Side-chain edits in a nanobody against a DUF721 domain-containing protein

The binder covers a mostly helical surface that mixes leucines and aromatic rings with histidines, serines and acidic side chains. This surface belongs to a DUF721 domain-containing protein from candidate-phyla bacteria, and the binder is a 122-residue nanobody. No design here has been made or assayed, and all structures and binding outcomes are computed.

Target sequence: MKHFSELISKFLQKQGLNKEAYASLILEKTRIILSDHFGDEVFQFCTVKKYQNKKVFISTTSSSWKQTLHSHSSSFLLLIQSEFPKEKIKEIIVH

Starting nanobody: QVQLQESGGGLVQAGGSLRLSCAASGTILNVAFTGWYRQAPGKERELVAGISRKGKLVYADSVKGRFTISRDNAKNTVYLQMNSLKPEDTAVYYCAVEVVYRSRRPLPQIYWGQGTQVTVSS

Modelled complex:
């Protein structure tokens, strides 16, 4: 029964890697959606920081980009949610 | 200035269908997103369906499988086909066109229609 013990160990490793892989995929898809929506210029002023607690965090030092992200947050959130329907992503935080 | 005009709302029994139209009076440049929002009395406005800049169709979970958004570019018109309607779908429906000028200082603009009432009786 060494296979059962090894399977449990691999499952636990896979669960940890899957969680980080999901977060990385969400952030990468978020960057693609930002580029499609606003153009690549967005990345001169905005950074997709992290995904935590079902929230995507974006930072910017530009007040005009902060306003733009807020104004379009409903459409932007729906686009992200459509890529990860089972993840139940809750909101976008802009700081 | 471009104007959006919704039509096709009305009263329908539960289980019925309606097709909403949103016609633009002219060409809108730099469109990032086109969508349908709804607002029921006492509730916040919610996005239910949309079309991305690259033409991806997206839907809120509450309408997925029942509503279909489409676009006729020759007519500058966006449609919302609403099937299997429920009393919970009762709201004023608004079309919106979200515009973003791609620049160092983006100037966000959202064009809104005046809305069309949809009432679903039980």
């Amino acid at each position: 029964m060494k296979h059962f013990s090894e399977l449990i160990s691999k499952f636990l490793q896979k669960q940890g890697l899957n969680k980080e892989a999901y977060a990385s995929l969400i952030l990468e898809k978020t960057r693609i959606i930002l580029s499609d929506h606003f153009g690549d210029e967005v990345f001169q002023f905005c950074t997709v920081k992290k995904y935590q607690n079902k929230k995507v965090f974006i930072s910017t030092t530009s007040s005009s980009w902060k306003q733009t992200l807020h104004s379009h947050s409903s459409s932007f959130l729906l686009l992200i949610q459509s890529e990860f329907p089972k993840e139940k992503i809750k909101e976008i935080i802009v700081h | 200035q471009v104007q959006l005009q919704e039509s096709g709302g009305g009263l329908v029994q539960a289980g019925g269908s309606l097709r909403l139209s949103c016609a633009a009076s002219g060409t809108i440049l730099n469109v990032a997103f086109t969508g349908w929002y709804r607002q029921a009395p006492g509730k916040e406005r919610e996005l239910v369906a949309g079309i991305s800049r690259k033409g991806k169709l997206v839907y809120a979970d509450s309408v997925k499988g029942r509503f279909t958004i489409s676009r006729d570019n020759a007519k500058n018109t966006v449609y919302l086909q609403m099937n299997s309607l429920k009393p919970e779908d009762t709201a004023v429906y608004y079309c919106a066109v979200e515009v973003v000028y791609r620049s160092r200082r983006p100037l966000p603009q959202i064009y809104w229609g005046q809305g069309t009432q949809v009432t679903v009786s039980s």

Residues are numbered sequentially along each chain, with no antibody numbering scheme. All edits are in the binder, and each mutant is built on and compared with the parent, the best design up to that point.

1. The predicted grip of the E98G mutant on the target loosens greatly. In the parent, Glu98 of CDR3 hydrogen-bonds to the target's His72 and Ser75. Glycine removes the carboxylate and makes the backbone more flexible, and the mutant cannot be placed reliably on the target. Glu98 may therefore act as a polar anchor.

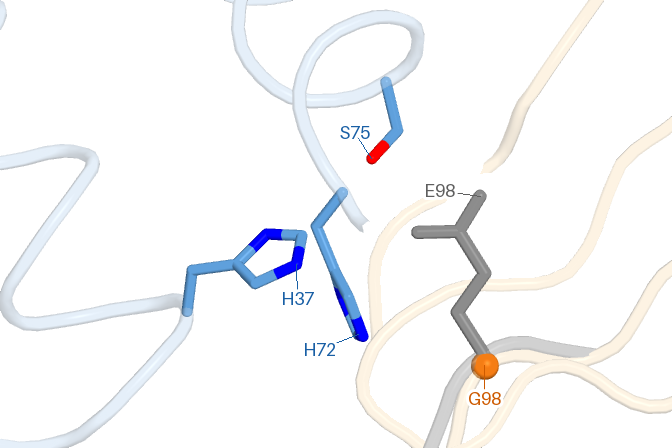
E98G overlaid on the parent's pose near His37, His72 and Ser75, with the old side chain gray, the new residue orange and target residues blue. In every panel, a dashed line is a polar contact in that particular model; the text follows the consensus of the predictions, so the two can differ.

2. It seems from the prediction that the E98F/P106G/P108R mutant binds far less strongly than the parent. Phenylalanine cannot make the hydrogen bonds of Glu98. Two CDR3 prolines also go: Pro106, which lies against the target's Ser64, Trp65 and Thr68, and Pro108, against its Thr68 and His72. No dependable binding mode emerges, and the edits' effects cannot be separated.

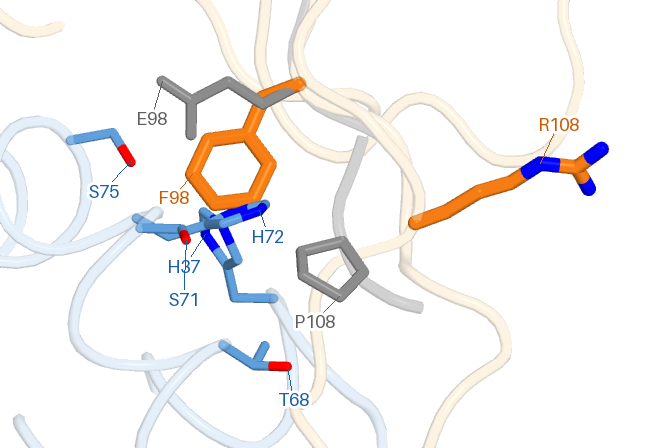
E98F and P108R overlaid on the parent's pose near target His37, Thr68, Ser71, His72 and Ser75.

3. As for A32Q, the binder ends up binding better in the prediction. This CDR1 position touches the target's His37 both before and after. The binder's Glu98 and Val100 now also meet His37, and its framework Tyr37 reaches target Ser74. In exchange, Arg53 and Lys54 lose some contact with target Asp36, and Glu98 loses its hydrogen bond to His72. The longer, polar glutamine may seat the binder more snugly around His37. This mutant becomes the parent.

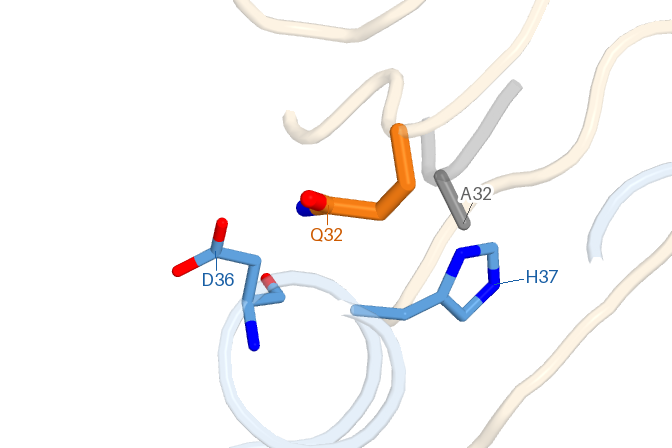
A32Q beside target Asp36 and His37.

4. The modelled grip of the S52T/V58I/P106N mutant loosens sharply. In the parent's CDR2, Ser52 grazes the target's Leu79, and Val58 sits against its Leu78, Leu79 and Ser82. The binder's Pro106 by now rests on target Glu41 and Trp65. Isoleucine could crowd the leucines, or asparagine could be too polar for the tryptophan, but the mutant's placement is too uncertain to tell.

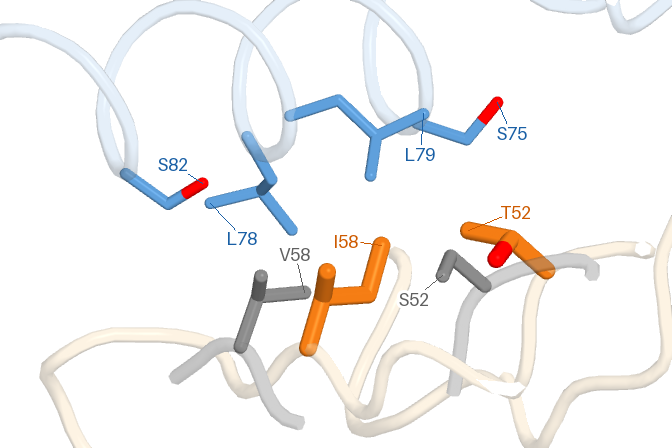
V58I and S52T with target Ser75, Leu78, Leu79 and Ser82.

5. The I110V mutant appears, by computation, to bind much less strongly than the parent. Ile110 of CDR3 leans on the target's Ser71 and His72. Valine is just one carbon smaller, yet the complex is no longer predicted with confidence. The full reach of isoleucine may be needed here, although the contacts alone do not explain so large a drop.

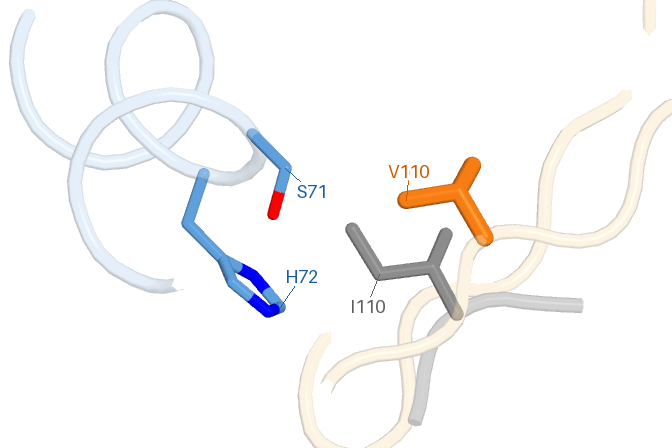
I110V next to target Ser71 and His72.

6. With I110E, the binder ends up with far worse predicted binding. Glutamate puts a charge where isoleucine offers a nonpolar surface to the target's Ser71 and His72, and again no trustworthy arrangement is found. Together with the valine result, this suggests that both shape and hydrophobicity matter here.

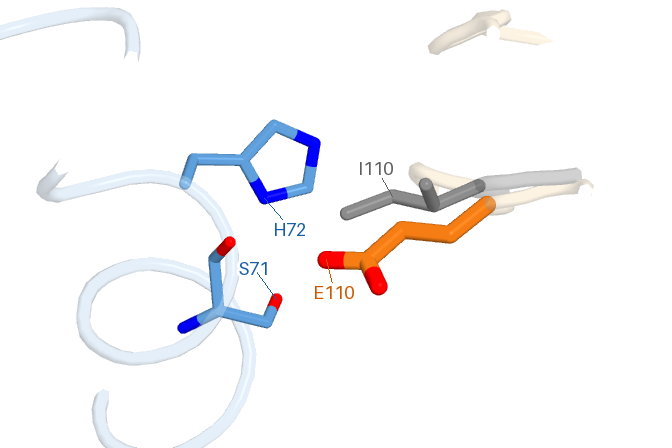
I110E overlaid on the parent's pose at target Ser71 and His72.

7. The grip of the S52G/K56R/Y59V mutant is expected to loosen greatly. Of these CDR2 residues, Ser52 and Tyr59 only brush the target's Leu79 and Leu78, respectively, whereas Lys56 hydrogen-bonds to its Ser82 and forms a salt bridge with its Glu83. Arginine keeps the charge but changes the geometry, and the other edits may unsettle the loop. The mutant's position is unresolved, and no single cause stands out.

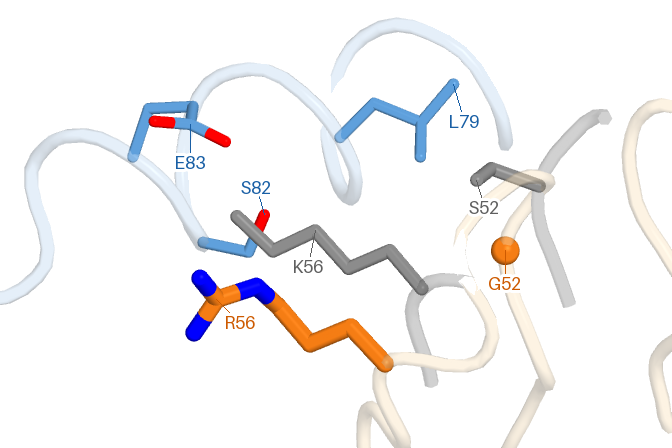
K56R and S52G with target Leu79, Ser82 and Glu83.

8. It seems that the Q32Y mutant binds far less strongly than the parent in the model. Tyrosine still touches the target's His37, but Glu98 and Val100 lose that residue, and the binder's Tyr37 leaves target Ser74. Regaining the Glu98 hydrogen bond to His72 and the Lys54 packing against Asp36 does not compensate. The bulky ring apparently undoes the seating that glutamine allows.

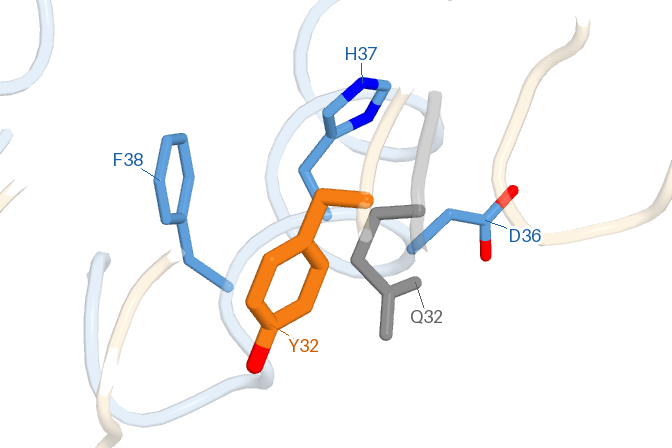
Q32Y among target Asp36, His37 and Phe38.

9. As for E98D, computed binding ends up much worse. The parent's Glu98 touches the target's His37 and His72 and hydrogen-bonds to its Ser75, whereas aspartate keeps only the His37 contact. The binder's Tyr37 and Val58 also lose target Ser74 and Ser82, respectively. Since the charge is unchanged, the position probably needs a carboxylate held at glutamate's length.

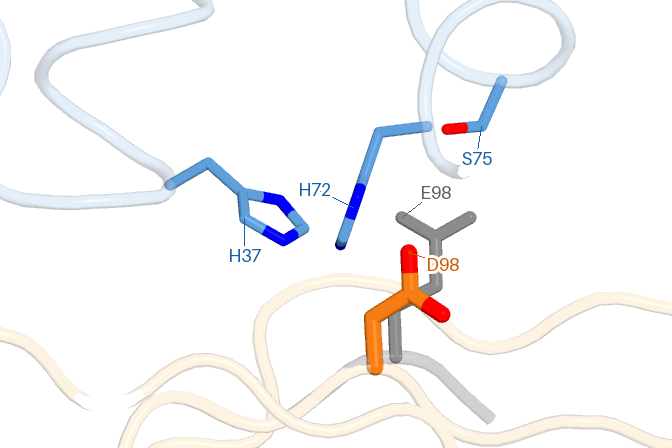
E98D with target His37, His72 and Ser75.

10. The predicted grip of the Q32A/P108V/I110T mutant loosens severely. Ala32 still meets the target's His37, Val108 adds His72 to proline's contacts with Phe38 and Thr68, and Thr110 trades packing against Ser71 and His72 for a hydrogen bond to His72. Among other shifts, the binder's Lys56 loses its bond to target Ser82. Reversing the favorable A32Q edit plausibly contributes, and the new contacts do not offset the losses.

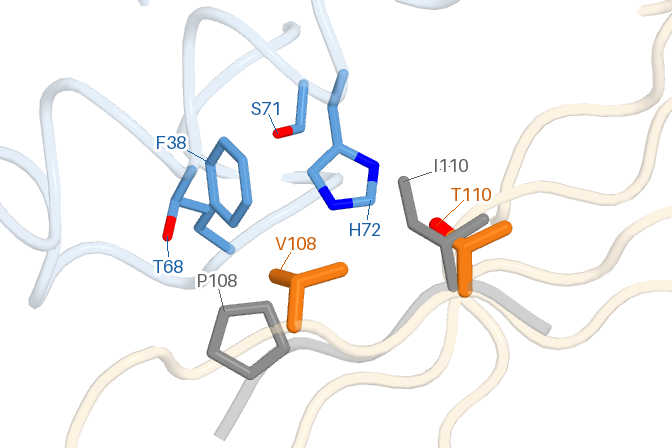
P108V and I110T with target Phe38, Thr68, Ser71 and His72.

11. The Q32S/V58Y/R102I mutant is predicted to bind far less strongly than the parent. The binder shifts on the target, with Ser32 touching His37 and Phe38. Tyr58 leaves valine's site on Leu78, Leu79 and Ser82 and only skims Ile33, Asp36 and Glu83. In CDR3, Ile102 contacts target Phe38 and Trp65 but cannot make arginine's salt bridge to Glu41 or its hydrogen bond to the Phe38 backbone. The binder's Lys54 also loses its salt bridge to Asp36. Tyrosine may be too large for the leucine patch, though it is not tried alone.

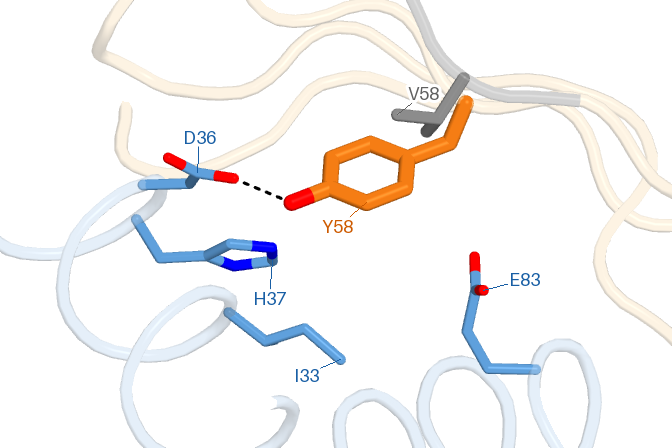
V58Y near target Ile33, Asp36, His37 and Glu83, with the parent overlaid on the mutant's pose.

12. With S52T/P106I/Q109Y, the binder ends up binding better in the model. Thr52 rests against the target's Leu79, which serine only grazes. Ile106 contacts target Phe38 and Trp65 in place of proline's Glu41 and Trp65, while CDR3 position 109 makes no consistent contact either way. Added nonpolar surface against a leucine and two aromatic rings is a plausible explanation, but no edit can be credited alone. S52T also occurs in mutant 4, so it does not guarantee a gain. All three edits pass into the new parent.

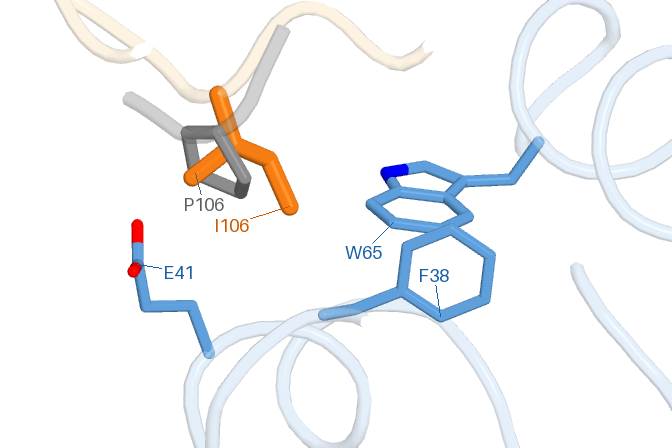
P106I with target Phe38, Glu41 and Trp65.

13. The computed grip of the Q32R/F33L/E98S mutant loosens greatly. Arginine brings bulk and charge beside the target's His37, and leucine removes the CDR1 ring that covers its Ser75 and Leu79. Serine is probably too short to span His37, His72 and Ser75 as Glu98 does. No reliable complex is obtained, in line with the earlier losses at position 98, though any of the edits may contribute.

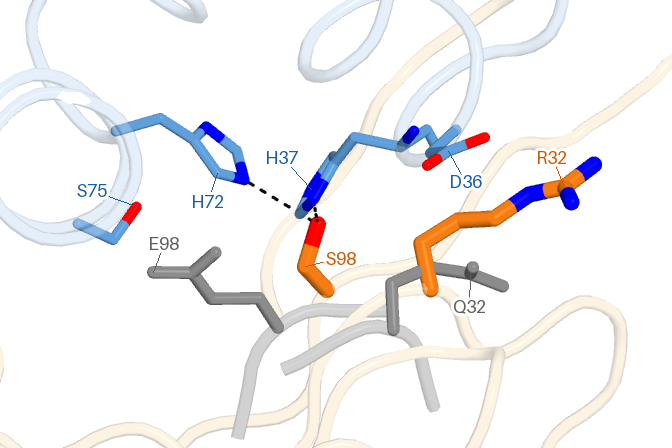
E98S and Q32R with target Asp36, His37, His72 and Ser75.

14. It seems from the modelling that the F33L/R102Y/I110W mutant binds much less strongly than the parent. Besides losing the Phe33 ring, it gives up the charge that pairs Arg102 with the target's Glu41 and places a large indole where Ile110 meets target Ser71 and His72. Its docking is uncertain, so these remain possible causes only.

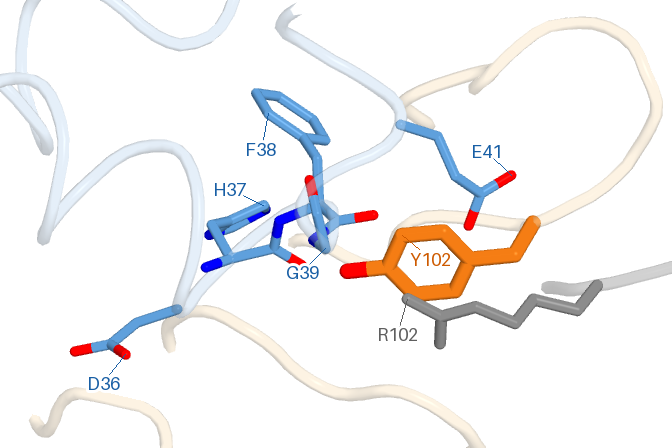
R102Y overlaid on the parent's pose near target Asp36, His37, Phe38, Gly39 and Glu41.

15. As for P108L, predicted binding ends up far worse. Leucine keeps proline's contacts with the target's Phe38 and Thr68 and adds His72. Despite some gains elsewhere, the binder's Arg102 loses its salt bridge to Glu41, its Val100 leaves His37, and its Tyr37 leaves Ser74. Proline's rigid ring may hold CDR3 in a shape that matters more than the extra contact.

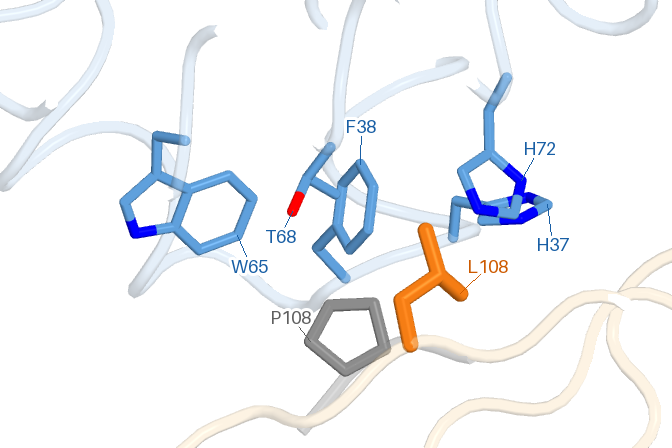
P108L among target His37, Phe38, Trp65, Thr68 and His72.

16. The grip of the K56L/I106E/I110V mutant is predicted to loosen sharply. Leucine cannot make the polar bonds of Lys56 to the target's Ser82 and Glu83, and glutamate brings a charge to the site on its Phe38 and Trp65. The model settles on no clear placement. I110V is very unfavorable alone in the previous parent, so little can be concluded about the other two edits.

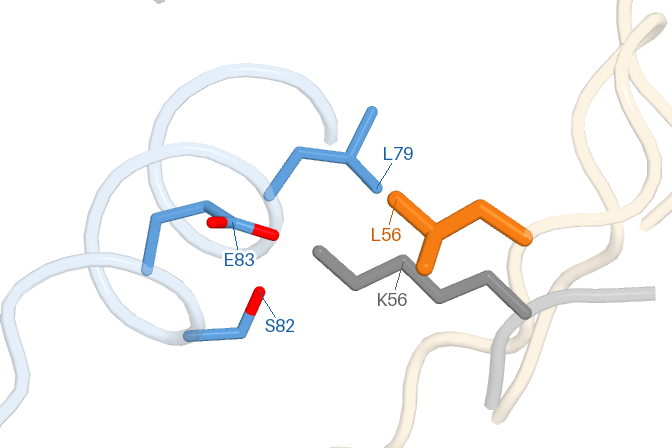
K56L with target Leu79, Ser82 and Glu83.

17. The F33L mutant seems, in the prediction, to bind less strongly than the parent. Leucine makes only glancing contact with the target's Ser75 and Leu79, which phenylalanine covers. Nearby, the binder's Thr52 loses Leu79, its Val58 loses Ser82 and its Tyr37 loses Ser74, and gains by Leu47 and CDR3 do not compensate. The ring probably supports the packing around it. The drop is clear but smaller than in mutants 13 and 14, suggesting that their other edits add to the loss.

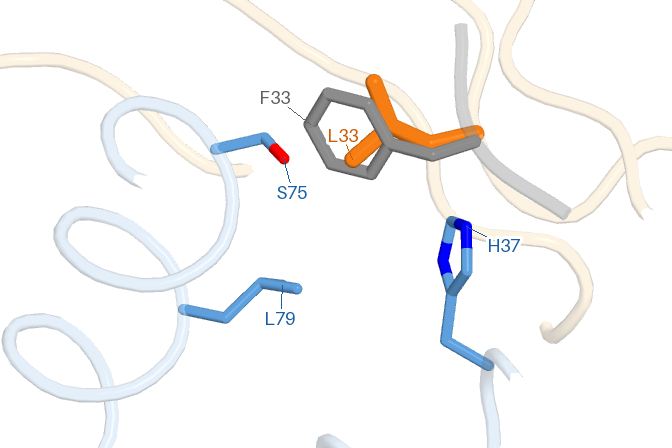
F33L with target His37, Ser75 and Leu79.

The best design overall is mutant 12, which carries A32Q, S52T, P106I and Q109Y. Its interface is modelled with confidence, and its predicted binding is far better than that of the starting nanobody.

Final nanobody: QVQLQESGGGLVQAGGSLRLSCAASGTILNVQFTGWYRQAPGKERELVAGITRKGKLVYADSVKGRFTISRDNAKNTVYLQMNSLKPEDTAVYYCAVEVVYRSRRILPYIYWGQGTQVTVSS

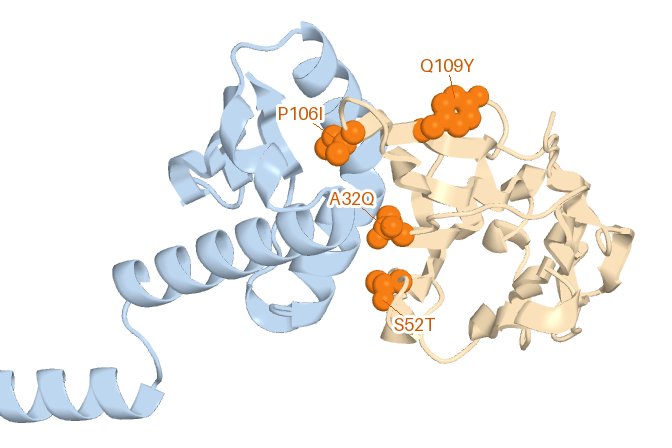
The final complex, with the target pale blue, the binder pale orange and side chains that differ from the start as orange spheres.

Against this target, the predictions favor a polar center flanked by well-fitted nonpolar side chains. At the center, the binder's Glu98 spans target His37, His72 and Ser75, while Gln32 and Val100 help enclose His37. The target's Ser75, Leu78 and Leu79 are covered by the binder's Phe33, Leu47, Thr52 and Val58, with an aromatic ring preferred over leucine at 33. In CDR3, the favored design sets Ile106 against target Phe38 and Trp65, rigid Pro108 against Phe38 and Thr68, and Ile110 against Ser71 and His72. Around the edge, the binder's Lys54, Lys56 and Arg102 pair with target Asp36, Glu83 and Glu41, respectively, although none is edited in isolation.

The predictions disfavor shortening Glu98, shrinking or charging Ile110, replacing Pro108 with leucine and placing a bulky ring at 32. Even conservative edits at 98 and 110 are costly, and a new contact is a poor trade when it disturbs the surrounding fit.